# Exploring a minibinder against a bacterial DUF4276 protein

The target is a DUF4276 family protein from bacteria.

Target sequence: MIVFLVEEESMCVALRELLPKIFPDWKEKEDWRCIPHEGKADLENSVPRKLRGWRTPGDRFVILRDQDESDCLDVKRHLVNLCKEADRPDILIRIPCRELEAWFLGDLPAIARAYDAPSIIRKGGKKRFRDTDAVSRPSDVLYEWTGVRKKIDRARRISTQMDVDKNLSPSFNVFVSGLRAYVSG

Starting binder sequence: MATVEERIRAAGREAREAMAQSGSEDSPERRRLESLLRALGVDPDTGEFSPKRYEAETDFDNPSQKALDYLLRLVARAALELLGLEPDD

This is the structural model for those sequences.
Amino acid sequence: MIVFLVEEESMCVALRELLPKIFPDWKEKEDWRCIPHEGKADLENSVPRKLRGWRTPGDRFVILRDQDESDCLDVKRHLVNLCKEADRPDILIRIPCRELEAWFLGDLPAIARAYDAPSIIRKGGKKRFRDTDAVSRPSDVLYEWTGVRKKIDRARRISTQMDVDKNLSPSFNVFVSGLRAYVSG
Amino acid sequence: MATVEERIRAAGREAREAMAQSGSEDSPERRRLESLLRALGVDPDTGEFSPKRYEAETDFDNPSQKALDYLLRLVARAALELLGLEPDD
């Protein structure tokens, strides 16, 4: 079973919609489960304790944490070190650039369908949004476009509409490719 | 055999050639190819590869060949789609 240790509840909500699209035969609680946390500090305090205590043979872990404004390599090395200190050096670590919402900006048609707002295609087609991982504060962009501030509502509705093989977010494509490699190996 | 960097640079050159041949300045197909190049650490405008950025996107200090192989296949498929060609195996 693969256990996702994630920074916040909205990440679990997104995974519940995305993982069946990535692995059509996967079943929640049989092939995977998700454990949400209350932010970065909670996640980072929890990781070594959970990895030390969770020793079920065959179980593997994926850590999902926002980059925010930190250097991506620094965040990854920090999390790798936490895993090594727990004697678990083989944990998959994935970091959405900026925040989870950068992945949603990578699928403008999904956002447009989720909110019945086709103007979003045009708004997100501008040069500013060419590299969706480079957009600052993608959560604020989504609020501006949809009028919806609630992270859980956006995660569920947008993820439901997403095509996991046609996303324009570089970090999302790294997540999908890394997860597929991790599961097959 | 080609190193990780050599494979990435070769894919970057082929993708940029496809972008030059397509005649399209902006399209969904072009944007997808650009996104996949960025995922490999390649700047789609200059062709420059950044090993630091690629290392940040791998699982450990030694990049997974399966993850690289998967991304390289996505780049090749996206380049064919940009040129209007069938990406059949």
């Amino acid at each position: 079973m693969i256990v996702f240790l994630v920074e916040e509840e909205s990440m679990c909500v997104a995974l519940r919609e995305l993982l069946p699209k990535i692995f059509p035969d996967w079943k929640e609680k049989e092939d995977w489960r998700c454990i949400p946390h209350e932010g970065k500090a909670d996640l980072e305090n929890s990781v070594p304790r959970k990895l030390r205590g969770w020793r079920t043979p065959g179980d593997r872990f994926v850590i999902l944490r926002d980059q925010d404004e930190s250097d991506c390599l620094d965040v990854k090395r920090h999390l790798v070190n936490l895993c090594k200190e727990a004697d678990r050096p083989d944990i998959l670590i994935r970091i959405p650039c900026r925040e989870l919402e950068a992945w949603f900006l990578g699928d403008l048609p999904a956002i447009a369908r989720a909110y019945d707002a086709p103007s979003i295609i045009r708004k997100g087609g501008k040069k500013r949004f060419r590299d969706t991982d480079a957009v600052s504060r993608p959560s604020d962009v989504l609020y501006e476009w949809t009028g919806v501030r609630k992270k859980i509502d956006r995660a569920r509705r947008i993820s439901t509409q997403m095509d996991v093989d046609k996303n324009l977010s570089p970090s999302f494509n790294v997540f999908v490719s890394g997860l597929r490699a991790y599961v097959s190996g | 055999m080609a190193t990780v960097e050599e494979r990435i640079r070769a894919a970057g050159r082929e993708a940029r050639e496809a972008m030059a041949q397509s005649g399209s300045e902006d399209s969904p197909e072009r944007r997808r190819l650009e996104s996949l190049l960025r995922a490999l650490g390649v700047d789609p405008d200059t062709g420059e590869f950044s090993p630091k950025r690629y290392e940040a996107e791998t699982d450990f200090d030694n990049p997974s060949q399966k993850a690289l192989d998967y991304l390289l296949r996505l780049v090749a498929r996206a380049a064919l789609e940009l040129l209007g060609l069938e990406p059949d195996d």

All structures and outcomes here come from computer predictions rather than laboratory measurements.

## Step 1: P63->N

Problem: What happens when the binder's helix 4 trades a proline for asparagine, P63->N?

Solution: The modelled interface improves, and this variant becomes the parent sequence. Neither residue steadily touches the target, but binder R32 gains a hydrogen bond to target N173. The benefit may be indirect, with a less constrained backbone letting the binder settle differently.

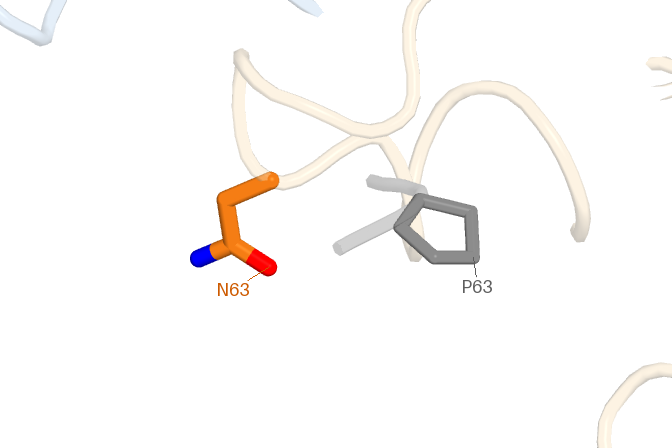
P63->N, with the old binder overlaid on the new pose: the old side chain is gray and the new one orange, while target residues, blue in close-ups, are too distant to appear. Each close-up shows one of several predicted models, with close polar atoms joined by dashes; the description keeps to bonds found in a majority of the models.

## Step 2: T58->S

Problem: Does T58->S, which removes a methyl group from a binder loop, make a difference?

Solution: The swap is predicted to be neutral, so the parent sequence stays. Binder T58 hydrogen-bonds through its backbone to target K76, whereas serine only grazes target K76 and V174. Loosening this contact appears to cost little.

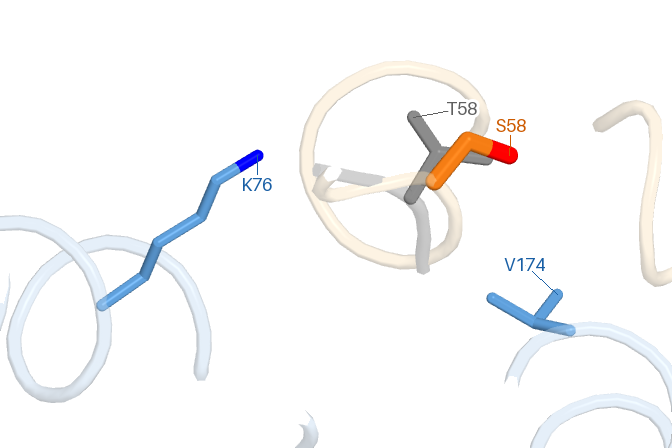
T58->S beside target K76 and V174.

## Step 3: K66->R

Problem: How does exchanging positive side chains in binder helix 4, K66->R, play out?

Solution: Predicted affinity is about the same, and K66 stays. Lysine rests against target A181, while arginine hydrogen-bonds to the backbone of target S184. One contact may simply compensate for the other.

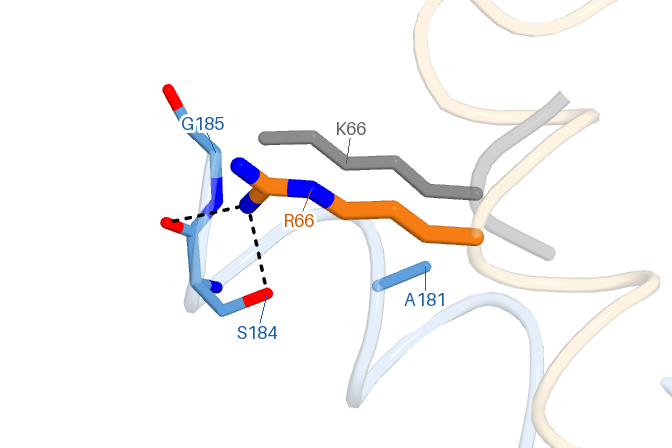
K66->R with target A181, S184 and G185.

## Step 4: E55->R

Problem: What does a charge reversal in binder helix 3, E55->R, do?

Solution: The modelled interface holds level, and the swap is set aside. Arginine gives up glutamate's contact with target L73. Elsewhere, binder N62 meets target D90 and hydrogen-bonds to it, possibly offsetting the loss.

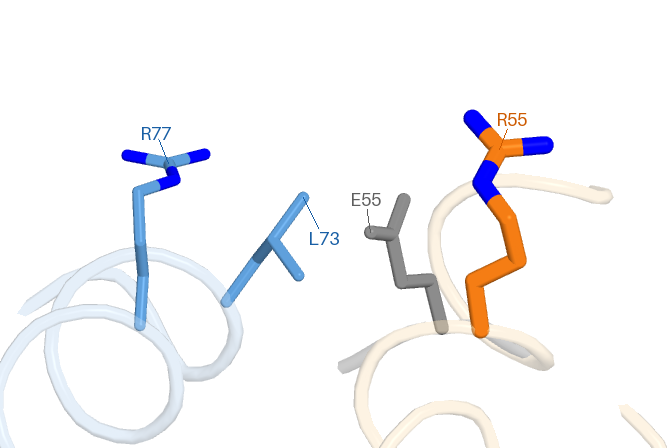
E55->R near target L73 and R77.

## Step 5: E25->L and A56->D

Problem: How does the binder fare with E25->L in a loop and A56->D in helix 3?

Solution: It underperforms badly in silico, and both swaps are dropped. In the parent sequence, the backbones of E25 and A56 hydrogen-bond to target R130 and K76 respectively, and A56 nestles against target C72 and L73. The variant cannot be placed reliably. Aspartate may be unwelcome beside those nonpolar residues, or leucine may disturb the loop, but the effects cannot be separated.

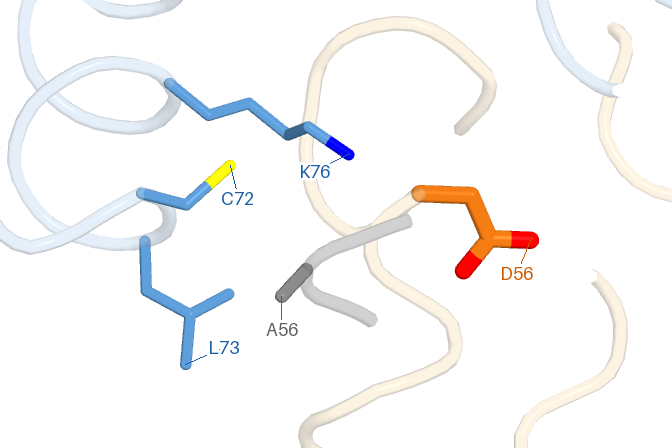
A56->D, overlaid on the earlier design's pose, with target C72, L73 and K76.

## Step 6: A56->R

Problem: What about a long, positive side chain at that binder position, A56->R?

Solution: Predicted affinity hardly moves, so alanine remains. Arginine still touches target C72, although the contact with target L73 and the backbone hydrogen bond to target K76 disappear. A small residue is apparently not essential here.

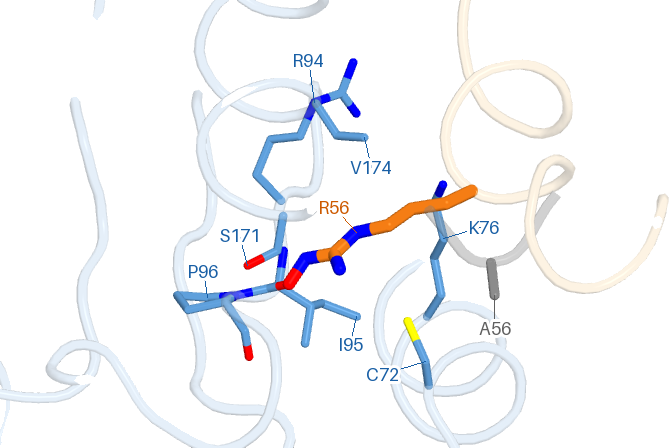
A56->R, with the old binder overlaid on the new pose, among target residues including C72, K76 and R94.

## Step 7: S35->Q

Problem: What follows from lengthening a polar side chain in binder helix 2 with S35->Q?

Solution: The modelled interface deteriorates sharply, and the swap is discarded. Serine sits against target L168 and hydrogen-bonds to its backbone and to target N173. With glutamine, no dependable binding arrangement emerges. The longer side chain probably lacks room so close to the target's backbone.

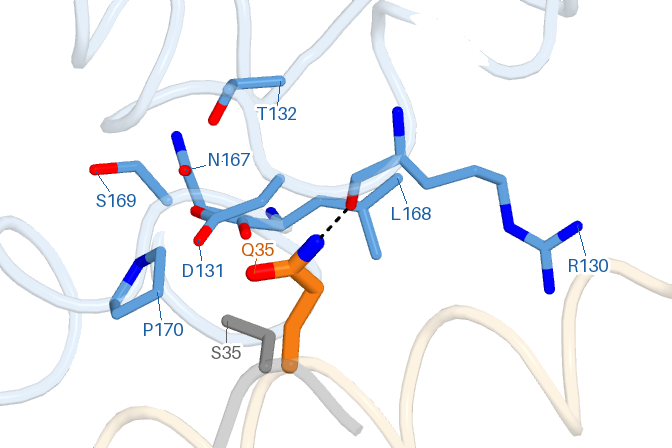
S35->Q with target residues including N167, L168 and P170.

## Step 8: R38->N

Problem: How does binder helix 2 respond to a shorter, uncharged residue, R38->N?

Solution: Predicted affinity decreases, so R38 stays. Arginine lies against target D131 and P170 and forms a salt bridge with the aspartate. Asparagine keeps only the P170 contact, suggesting that reach and positive charge matter. Binder R31 also shifts its hydrogen bond from the backbone of target G125 to that of F129.

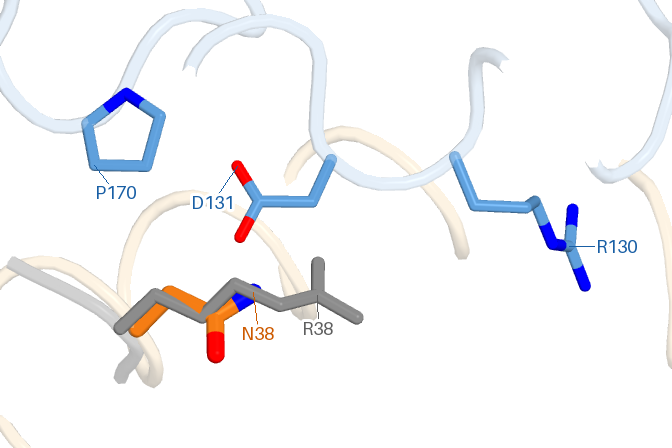
R38->N with target R130, D131 and P170.

## Step 9: E34->R

Problem: What if E34->R turns a negative charge positive in binder helix 2?

Solution: The swap is predicted to be strongly deleterious and is not kept. Binder E34 forms a salt bridge with target R130, while the variant has no trustworthy placement on the target. A likely explanation is that arginine replaces attraction with repulsion.

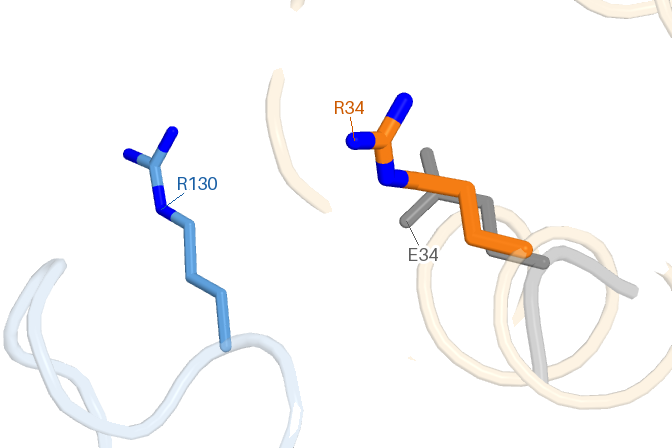
E34->R alongside target R130.

## Step 10: D26->S and E34->A

Problem: What comes of removing two binder acids, with D26->S in a loop and E34->A in helix 2?

Solution: The pair underperforms in silico, leaving the parent sequence unchanged. Binder D26 only brushes target R130, whereas E34 forms a salt bridge with it, and neither replacement holds a steady contact. The backbone hydrogen bond from binder E25 to R130 also goes, and binder R38 now lies near that arginine's like charge. The lost salt bridge is a plausible cause, though neither swap is tested alone.

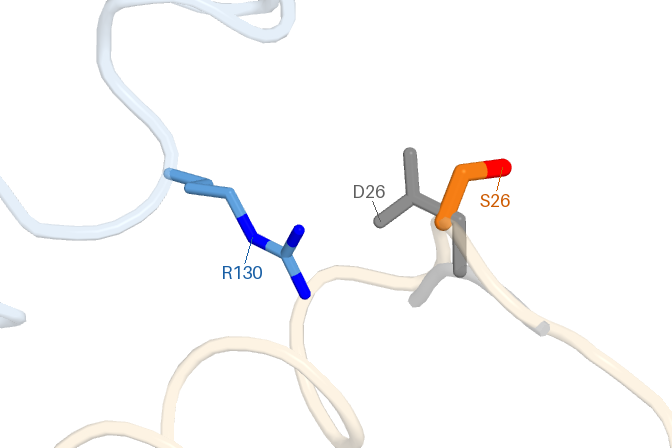
D26->S with target R130.

## Step 11: E34->W

Problem: How does a large aromatic ring, introduced by E34->W, suit binder helix 2?

Solution: The modelled interface deteriorates, and glutamate is retained. Tryptophan leans against target R130 but cannot form a salt bridge, and binder E25 loses its backbone hydrogen bond to the same residue. Together with the other swaps here, this suggests that opposite charge matters more than bulk.

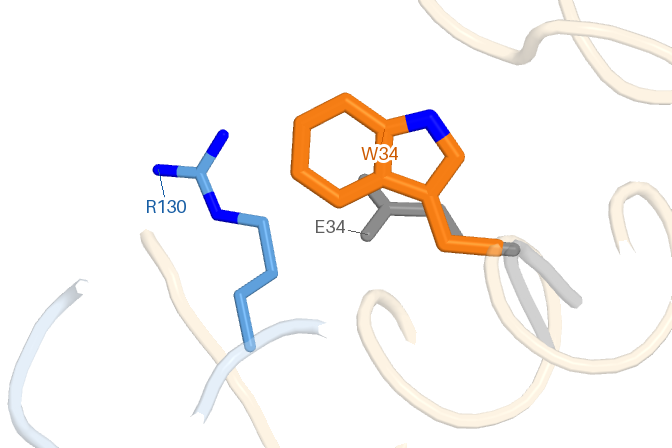
E34->W next to target R130.

## Step 12: R30->E

Problem: What is the effect of making binder helix 2 more acidic with R30->E?

Solution: Predicted affinity decreases, and the swap is rejected. Binder R30 sits near target R130, so reversing its charge might seem attractive. Yet glutamate makes only glancing contact, and binder E25 loses its backbone hydrogen bond to R130. That loss may outweigh both the relief of repulsion and a new contact between binder D59 and target K76.

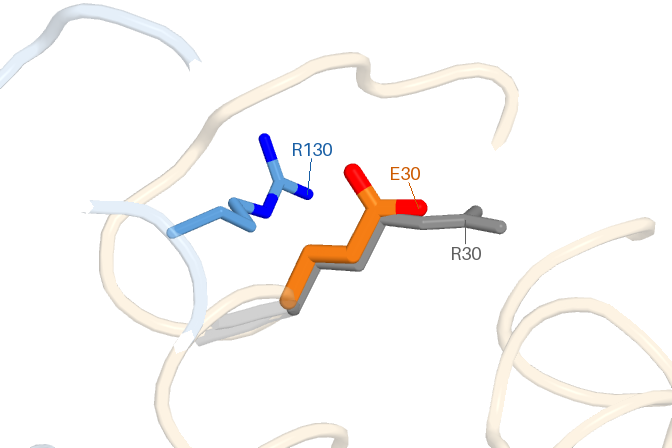
R30->E shown with target R130.

## Step 13: E55->D

Problem: Does shortening an acid in binder helix 3, E55->D, matter?

Solution: The variant roughly matches the parent sequence in silico and is not adopted. Contact with target L73 gives way to a backbone hydrogen bond to target K76, which binder D59 now also touches. Position 55 again looks tolerant.

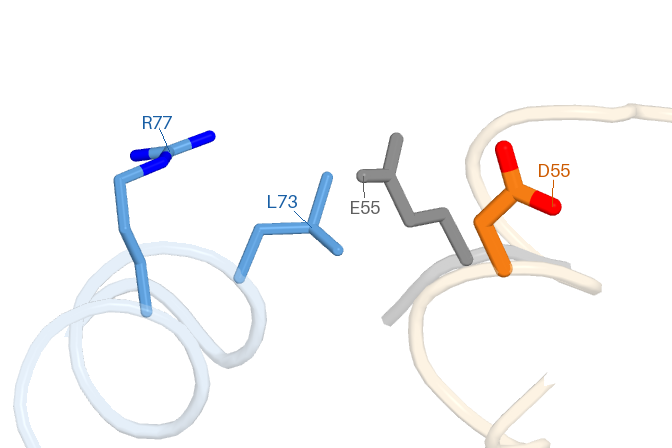
E55->D near target L73 and R77.

## Step 14: S35->A and E57->Q

Problem: What results from combining S35->A in binder helix 2 with E57->Q in helix 3?

Solution: Predicted affinity increases, and both swaps enter the parent sequence. Alanine stays snug against target L168 without serine's hydrogen bonds, suggesting that small size matters more than polarity there. Binder E57 lies near the like charge of target D133, whereas neutral glutamine settles against target V174. Easing that repulsion may help, but neither swap can take the credit alone.

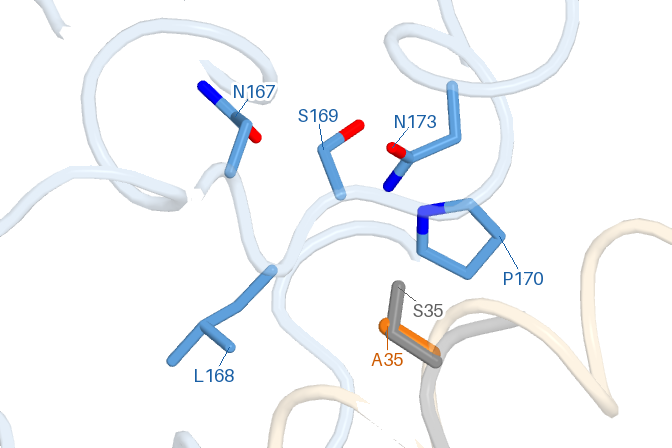
S35->A among target residues including L168, P170 and N173.

## Step 15: N62->E

Problem: How does adding a negative charge to binder helix 4, N62->E, turn out?

Solution: The variant outperforms the parent sequence in silico and takes its place. Neither residue at position 62 touches the target steadily. However, binder F60 now rests against target D90 and Y182, and binder N63 hydrogen-bonds to the backbone of target G178, while binder E55 loses a backbone hydrogen bond to target K76. The benefit probably comes from repositioning neighbors.

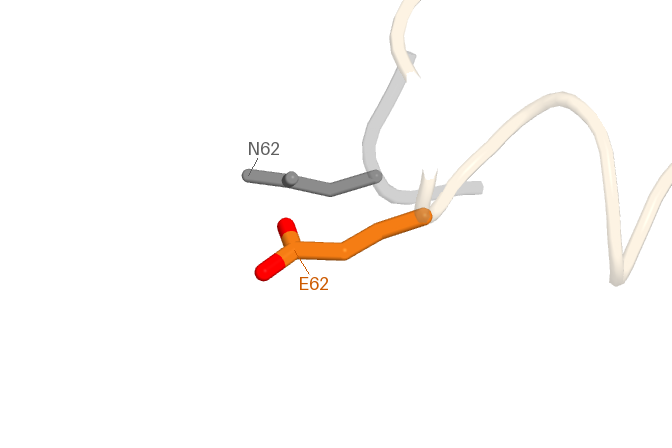
N62->E, with no target residue near enough to draw.

## Step 16: T58->S

Problem: What does the binder loop swap T58->S do in the current parent sequence?

Solution: It is again predicted to be neutral, and threonine stays. This time both residues hydrogen-bond through their backbone to target K76, an interaction that need not depend on threonine's methyl group.

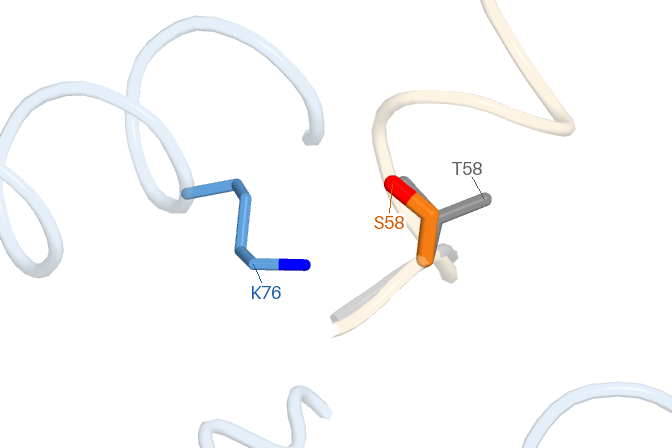
T58->S beside target K76.

## Step 17: R38->I

Problem: What happens when R38->I puts a branched, nonpolar residue in binder helix 2?

Solution: Predicted affinity decreases steeply, so arginine remains. Isoleucine still touches target D131 and P170, but the salt bridge to D131 is gone. Binder E25 also loses its backbone hydrogen bond to target R130, and binder R31 switches from the backbone of target G125 to G124. As with asparagine, contact alone seems a poor substitute for charge pairing.

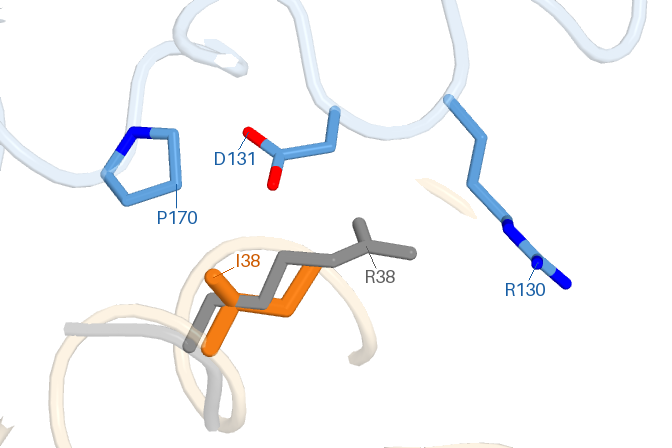
R38->I with target R130, D131 and P170.

## Step 18: K52->E

Problem: How does binder helix 3 take the charge reversal K52->E?

Solution: The modelled interface fares about the same, and K52 is kept. Glutamate loses lysine's salt bridge to target D71 but preserves contact with target L73. This particular charge pair apparently contributes little.

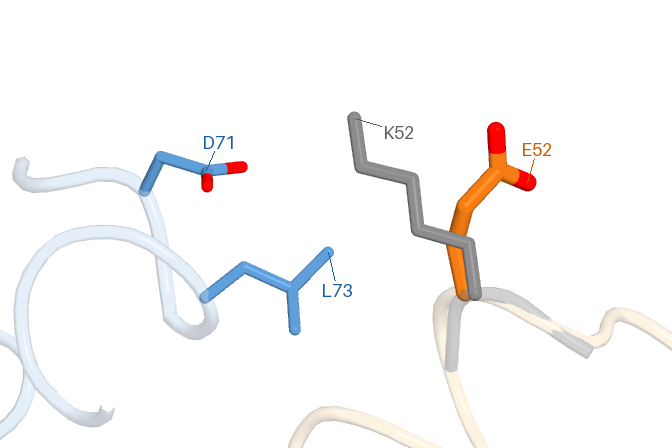
K52->E with target D71 and L73.

## What this target wants from a binder

The best design carries S35->A, E57->Q, N62->E and P63->N. It far outperforms the starting binder in silico, and its interface is predicted with confidence.

Final binder sequence: MATVEERIRAAGREAREAMAQSGSEDSPERRRLEALLRALGVDPDTGEFSPKRYEAQTDFDENSQKALDYLLRLVARAALELLGLEPDD

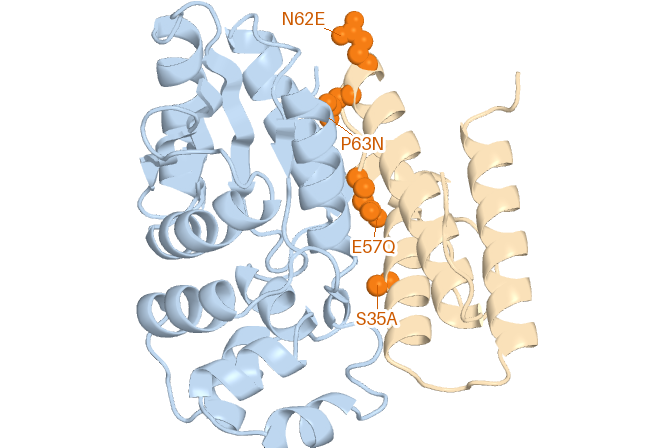
The final complex, with the target pale blue, the binder pale orange and side chains that differ from the start as orange spheres.

The predictions chiefly favor complementary charges on binder helix 2: glutamate at 34 for target R130, and arginine at 38 for target D131. Between them, position 35 does well with a small residue, alanine or serine, against target L168. The backbone hydrogen bond from binder E25 to target R130 also looks worth preserving, since several poorer variants lose it.

Further along the binder, the favored combination has neutral Q57 against target V174, aromatic F60 against target D90, I91 and Y182, and polar N63 bonding to the backbones of target G178 and Y182. Binder E62 appears to help indirectly. Binder positions 52, 55, 56, 58 and 66 tolerate the single swaps tried without gaining from them.

The predictions argue against removing the charges at binder positions 34 and 38, placing a residue as long as glutamine at 35, or combining E25->L with A56->D. They also favor keeping binder R30 over glutamate, even though it sits near a positive charge on the target.